Engineer: The target is an excisionase-family DNA binding domain-containing protein from Eubacteriales.

Target sequence: MEAMAMKAPEGVFRDYPDVVSVDELCRMLNISTATAYRLLKEQKIDSLRIGHVYKIPKLYVMKYLHLVS

Starting nanobody, numbered sequentially: EVQLVESGGRLVRTGGSLRLSCAASGFTSNNVIIGWFRQAPGKEREVVAAIDWRSGNAWHADFVKGRFTISRDNAKNTVYLQMNSLKPEDTAVYYCAAIELGSSRSGRPNTYWGQGTQVTVSS

Predicted structure:
């Protein structure tokens, strides 16, 4: 569904997909893999978990950074 | 230590223009997102625009798109907010904020705020 106005704000992280991997999350936040998994396990950053793989909507990363309302 | 100093806020008439400046210093790396936020009396603070210092990519909130532009001058470590076509509803204290990525052991970014600069738009 296109036209979602609440899609992750484009621009700041425009070079990343709308749903990011843990490795991409690490680069976005400048954190280690261990820190990223801890944040995800503790639900400090909302995510989708499919099996043992985290899928993190870019919008939720932006919310974590207080860059969206 | 990280310091942010805003300047440029003042009284302007509806339809006018104004440029805000945010002088930033004390960062240990380029892993910083700098944004402009505003808070009108009785309202929640809201993000206006942001720029990722690493990439130079910028973003603007829909309610200011086409009217406000964030930019930076790397040589001066300064971020600007050019505000055009000002409306009375743009009246607020404007804050520069810096989100320093990867700066704490908790994984939470450190966020630094300036003291704010008042923008008042008269009819």
């Amino acid at each position: 569904m296109e036209a979602m106005a609440m899609k992750a704000p484009e621009g700041v992280f425009r070079d990343y997909p709308d749903v990011v991997s843990v490795d991409e999350l690490c680069r976005m936040l400048n954190i280690s893999t261990a820190t990223a998994y801890r944040l995800l396990k503790e639900q400090k950053i909302d995510s989708l978990r499919i099996g043992h793989v985290y899928k993190i909507p870019k919008l939720y990363v932006m919310k974590y950074l207080h860059l969206v309302s | 230590e990280v310091q942010l100093v805003e300047s440029g806020g003042r009284l302007v008439r509806t339809g006018g223009s104004l440029r805000l400046s945010c002088a930033a210093s004390g960062f240990t790396s380029n892993n910083v997102i700098i944004g402009w936020f505003r808070q009108a009396p009785g309202k929640e603070r809201e993000v206006v625009a942001a720029i990722d210092w690493r990439s130079g990519n910028a973003w603007h909130a829909d309610f200011v798109k086409g009217r406000f532009t964030i930019s930076r001058d790397n040589a001066k470590n300064t971020v600007y907010l050019q505000m055009n076509s000002l409306k009375p509803e743009d009246t607020a204290v404007y804050y520069c904020a810096a989100i320093e990525l990867g700066s704490s052991r908790s994984g939470r970014p450190n966020t630094y705020w300036g003291q704010g600069t008042q923008v008042t738009v008269s009819s």

Analyst: All structures and binding outcomes here are predicted by a model, not measured.

Engineer: What does Arg54 to Trp in the binder's CDR2 do?

Analyst: Predicted binding is weaker. Arg54 hydrogen bonds to the backbone of target Arg27 and Met28, which a rigid indole probably cannot reproduce. The variant has no reliable pose, and the starting design remains the baseline.

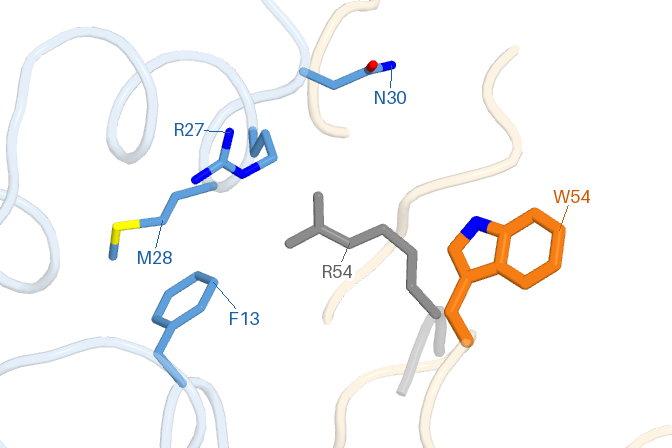
Arg54 to Trp near target Arg27 and Met28, with the old side chain gray, the new orange and target residues blue. Here and below, any dashes link polar atoms that lie close in one sampled model; the discussion ignores those that don't recur across predictions.

Engineer: What about Ile33 to Gly in CDR1 with Arg108 to Tyr in CDR3?

Analyst: Computed binding drops sharply, leaving the pose uncertain. Ile33 rests against target Phe13 and Leu67, while Arg108 only grazes target Tyr64. Removing hydrophobic packing is a plausible cause, but neither mutation is isolated.

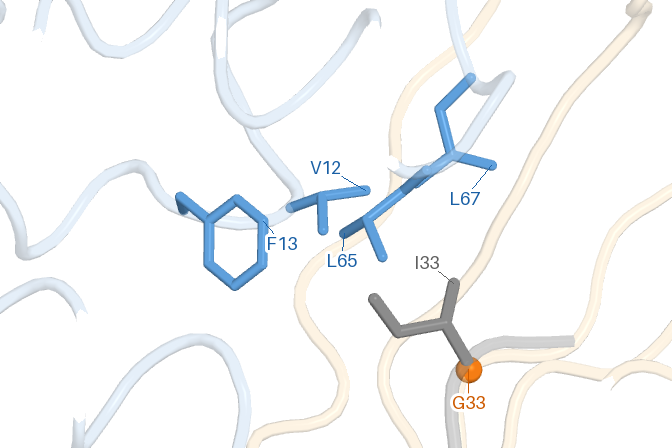
Ile33 to Gly, overlaid on the earlier pose, near target Phe13 and Leu67.

Engineer: And Asn30 to Ser in CDR1 with Arg108 to Glu?

Analyst: Predicted binding is much stronger, and both mutations enter the baseline. Glu108 forms a salt bridge with target Lys44, a charge that arginine would repel. Binder position 30 makes no lasting contact either way.

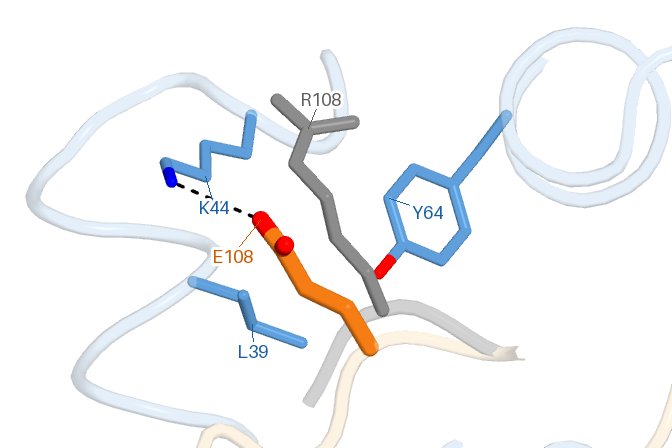
Arg108 to Glu near target Leu39, Lys44 and Tyr64.

Engineer: How does Ile99 to Val in CDR3 fare?

Analyst: It is expected to hurt. Ile99 sits against target Leu65 and Leu67, whereas valine only brushes Leu65. One carbon shorter, it seems unable to span this hydrophobic patch.

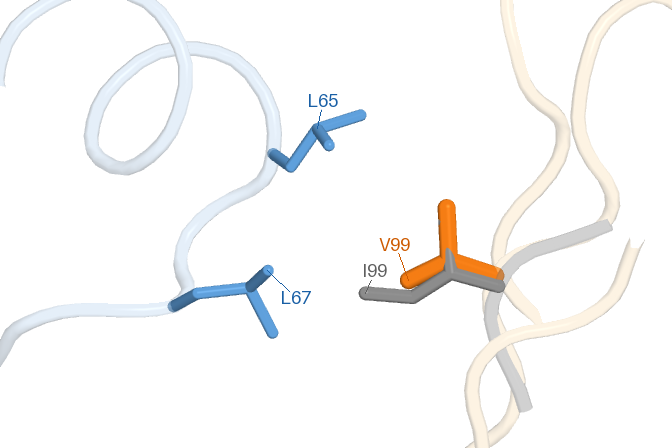
Ile99 to Val beside target Leu65 and Leu67.

Engineer: What happens with Ile33 to Val plus Pro109 to Ala in CDR3?

Analyst: Computed binding falls steeply, with no dependable pose. Ile33 covers target Phe13 and Leu67, and Pro109 covers target Tyr64 and Leu65. Both mutations trim nonpolar surface, and losing proline may also loosen the loop.

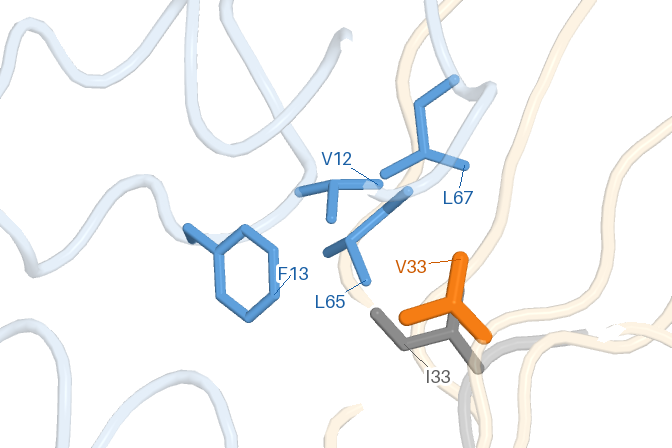
Ile33 to Val near target Phe13 and Leu67.

Engineer: And Gly102 to Tyr in CDR3?

Analyst: Predicted binding is far weaker. Gly102 makes a backbone-to-backbone hydrogen bond with target Leu29. Tyrosine instead meets target Ile31, Thr35 and Leu39 and bonds to Arg38, but the binder shifts and its Ile99 leaves target Leu67. The ring apparently fits only by displacing the binder.

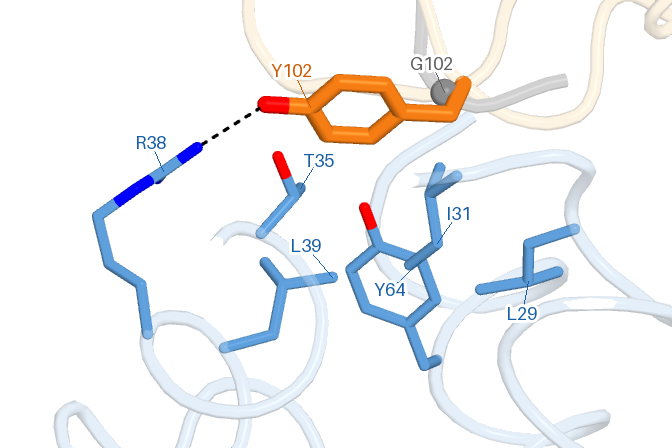
Gly102 to Tyr near target Leu29, Ile31 and Arg38, with the old binder overlaid on the new pose.

Engineer: What about Gly107 to Leu in the same loop?

Analyst: Computed binding goes down. Glycine makes only light contact, while leucine lies against target Arg38, Leu39, Glu42 and Lys44. However, binder Leu101 and Ser106 lose backbone hydrogen bonds to target Asn30 and Arg38. A greasy side chain among mostly charged neighbors may be poor compensation.

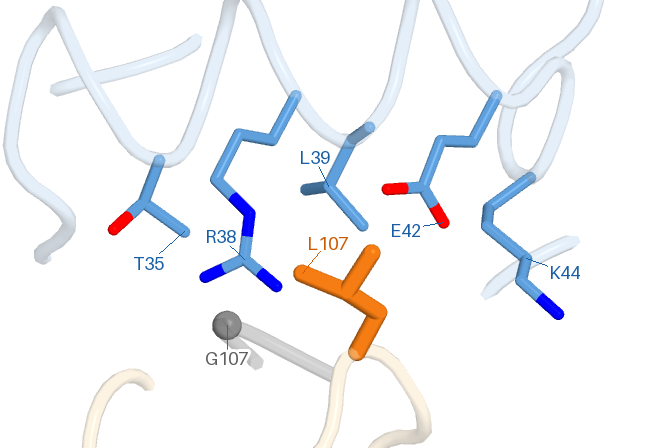
Gly107 to Leu near target Arg38, Glu42 and Lys44, with the old binder overlaid on the new pose.

Engineer: How about Asn31 to Ser in CDR1 with Glu108 to Arg?

Analyst: The pair is expected to hurt badly. Ser31 keeps the contact with target Asn30, but Arg108 replaces the salt bridge with a like charge beside target Lys44. Binder Arg54 also loses its bonds to the target backbone.

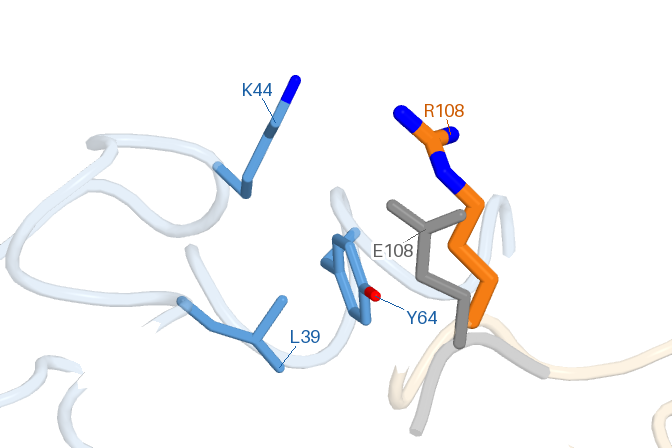
Glu108 to Arg near target Leu39, Lys44 and Tyr64.

Engineer: And Glu108 to Arg alone?

Analyst: Predicted binding is again much weaker. Arginine faces target Lys44, and regained backbone bonds from binder Arg105 and Gly107 do not compensate. With Ser30 retained, this design ties the earlier gain to Glu108, probably through exchanging repulsion for attraction.

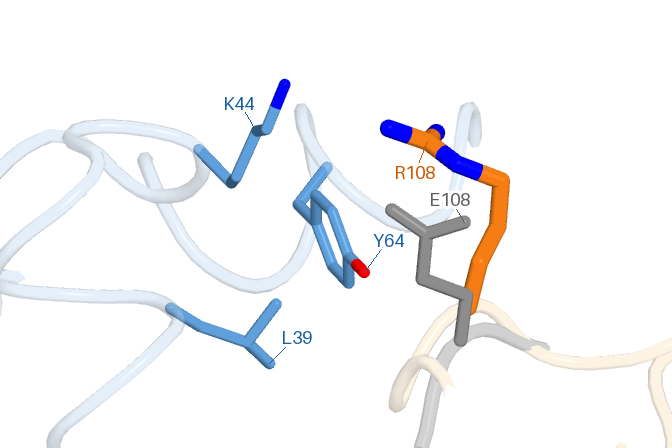
Glu108 to Arg beside target Lys44 and Tyr64.

Engineer: What do Asn57 to Gln in CDR2 and Gly107 to Asp do?

Analyst: Computed binding goes up, making this design the baseline. The longer Gln57 keeps a hydrogen bond to target Asp15 and reaches the backbone of Phe13 and Arg14. Asp107 bonds to target Ser32 and Thr35, whose hydroxyls suit a carboxylate. Binder Glu108 also gains a salt bridge with target Arg38. Either mutation could be responsible.

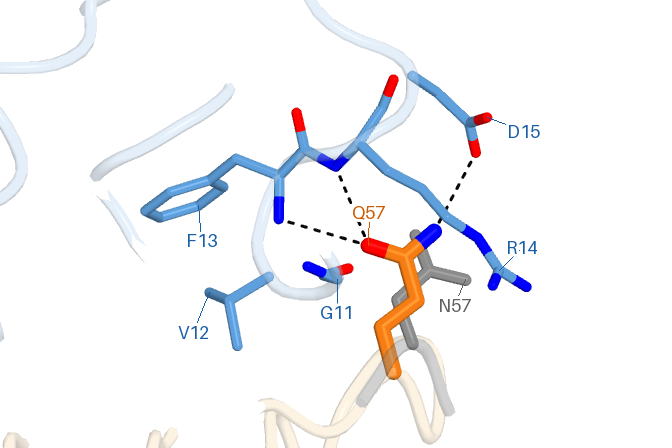
Asn57 to Gln near target Phe13, Arg14 and Asp15.

Engineer: And Asn31 to Gln with Asp107 to Tyr?

Analyst: Computed binding goes far down. Gln31 adds a hydrogen bond to target Asn30, but Tyr107 gives up the bonds to target Ser32 and Thr35 and merely skims the surface. Binder Arg54 loses its bonds too. Those polar losses probably outweigh the gain.

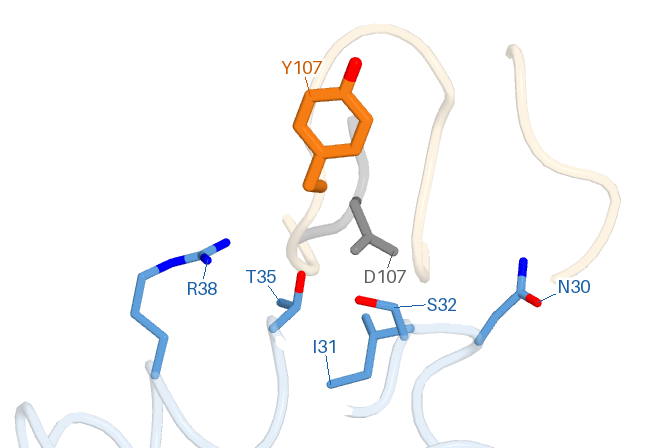
Asp107 to Tyr near target Ile31, Ser32 and Thr35.

Engineer: What about Ile99 to Phe with Ser103 to Gly, both in CDR3?

Analyst: Predicted binding is much weaker, and no trustworthy pose emerges. Phenylalanine may crowd target Leu65 and Leu67, where isoleucine fits. Ser103 hardly contacts target Asn30, though glycine could make the loop too flexible.

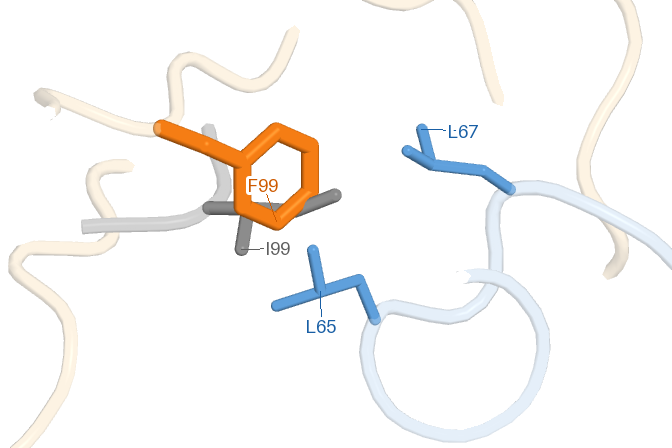
Ile99 to Phe beside target Leu65 and Leu67.

Engineer: How does Ile99 to Val with Glu108 to Ile fare?

Analyst: It is expected to hurt considerably. Val99 keeps target Leu65 but loses Leu67, and uncharged Ile108 forfeits the salt bridges with target Arg38 and Lys44. Valine is already unfavorable alone, and a nonpolar residue near these charges probably adds to the cost.

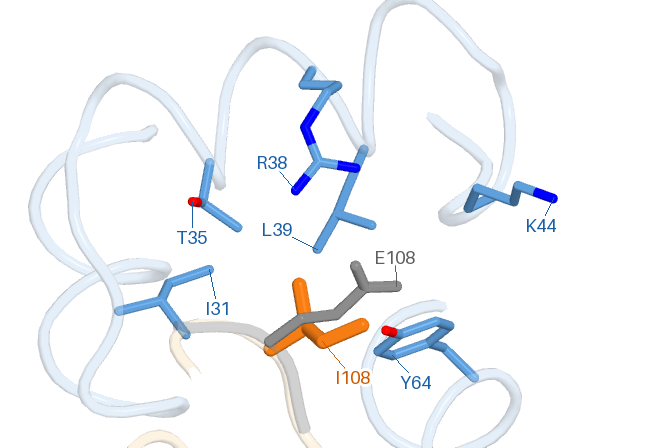
Glu108 to Ile near target Arg38, Leu39 and Lys44.

Engineer: And Trp59 to Ile in CDR2?

Analyst: This mutation is expected to help, and it joins the baseline. Tryptophan only brushes the target loop from Ala8 to Val12. Isoleucine nestles against target Gly11, Val12, Met62 and Leu67, and binder Asp52 now meets Val12 too. The smaller, branched shape seems to fit this nonpolar patch better.

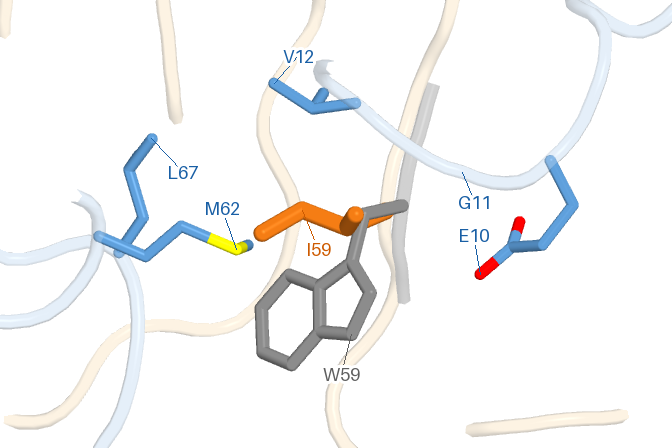
Trp59 to Ile near target Val12, Met62 and Leu67, with the old binder overlaid on the new pose.

Engineer: What about Gly56 to Gln in CDR2 with Gly102 to Val?

Analyst: Computed binding falls sharply, without a reliable pose. Gly56 lightly touches target Ala8 and Pro9, while the Gly102 backbone bonds to target Leu29 and Asn30. Valine may obstruct that close approach, though Gln56 could contribute.

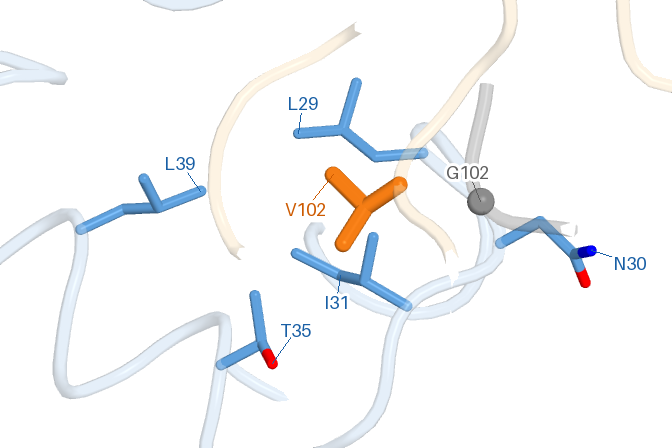
Gly102 to Val, overlaid on the earlier pose, near target Leu29 and Asn30.

Engineer: And Leu101 to Tyr with Pro109 to Tyr in CDR3?

Analyst: Predicted binding is far weaker, and the pose is uncertain. Both original residues press against target Leu29 and Leu65, with proline also meeting Ile31 and Tyr64. Two aromatic rings may overfill this shared surface.

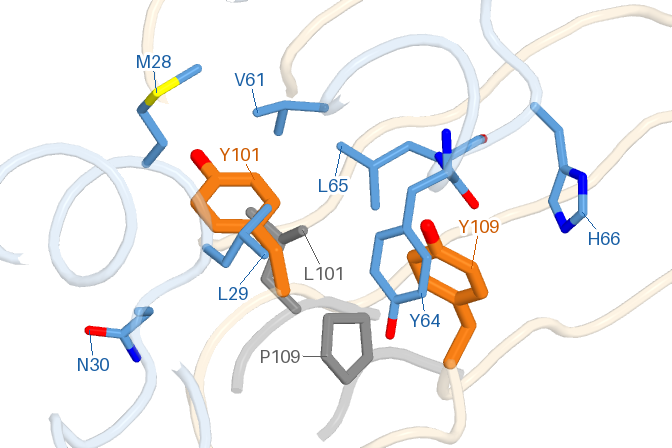
Leu101 to Tyr and Pro109 to Tyr, overlaid on the earlier pose, near target Leu29, Tyr64 and Leu65.

Engineer: What happens with Ala50 to Gly in CDR2 and Gly102 to Asp?

Analyst: Computed binding drops a long way, with no dependable pose. Ala50 only grazes target Val12 and Leu67. Aspartate may disturb the backbone bonds to target Leu29 and Asn30, consistent with the other Gly102 replacements, but its effect is not isolated.

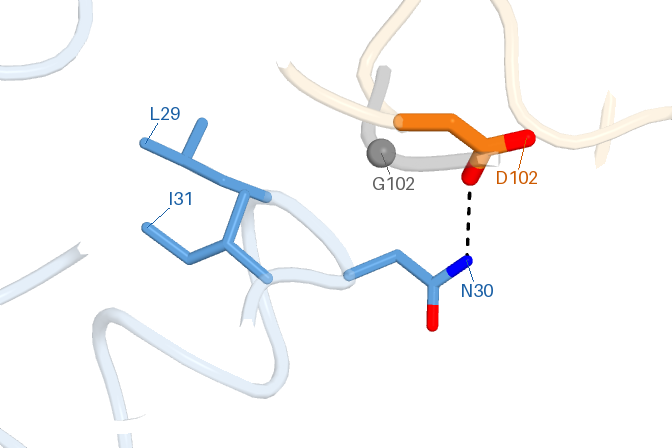
Gly102 to Asp near target Leu29, Asn30 and Ile31.

Engineer: And Ala58 to Tyr in CDR2 with Glu108 to Asn?

Analyst: Predicted binding is about the same, so the baseline stays. Tyr58 leans on target Pro9 in place of backbone bonds to Pro9 and Gly11. Asn108 trades both salt bridges for a hydrogen bond to target Arg38. The contacts do not explain why these losses cost so little.

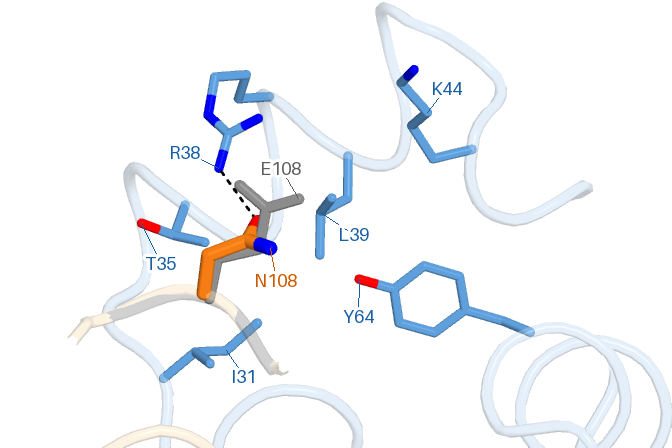
Glu108 to Asn near target Arg38 and Lys44.

Engineer: Which design is best overall?

Analyst: It carries Asn30 to Ser, Asn57 to Gln, Trp59 to Ile, Gly107 to Asp and Arg108 to Glu. Its predicted binding is much stronger than at the start, with a confidently modelled interface.

Final sequence: EVQLVESGGRLVRTGGSLRLSCAASGFTSSNVIIGWFRQAPGKEREVVAAIDWRSGQAIHADFVKGRFTISRDNAKNTVYLQMNSLKPEDTAVYYCAAIELGSSRSDEPNTYWGQGTQVTVSS

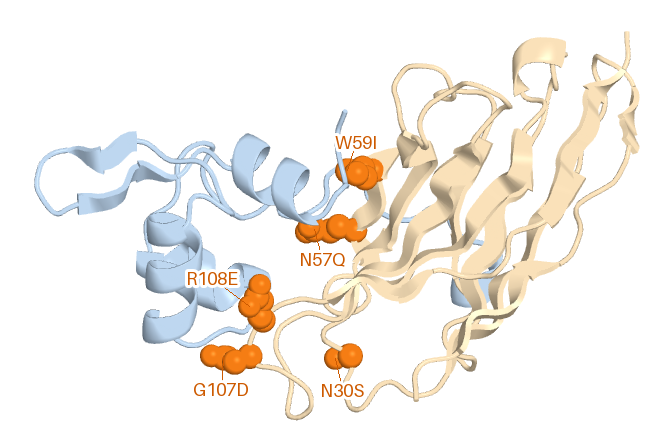
The final complex, with the target pale blue, the binder pale orange and changed side chains as orange spheres.

Engineer: What does this target want from a binder?

Analyst: The predictions favor medium-sized nonpolar side chains at binder Ile33, Ile59, Ile99, Leu101 and Pro109, covering target Val12, Phe13, Leu29, Leu65 and Leu67. Around them, they favor Arg54 and Gln57 bonding to the target backbone, Asp107 beside target Ser32 and Thr35, and Glu108 facing target Arg38 and Lys44. Gln57 and Asp107 improve the design only as an unseparated pair, and neutral, polar asparagine may be tolerated at 108.

They argue against a positive charge at binder position 108, bulky hydrophobic residues at 107, replacing Gly102 or Arg54, and shortening Ile99. Paired mutations also caution against trimming Ile33, putting a nonpolar residue at 108, or placing aromatic rings at 99, 101 and 109.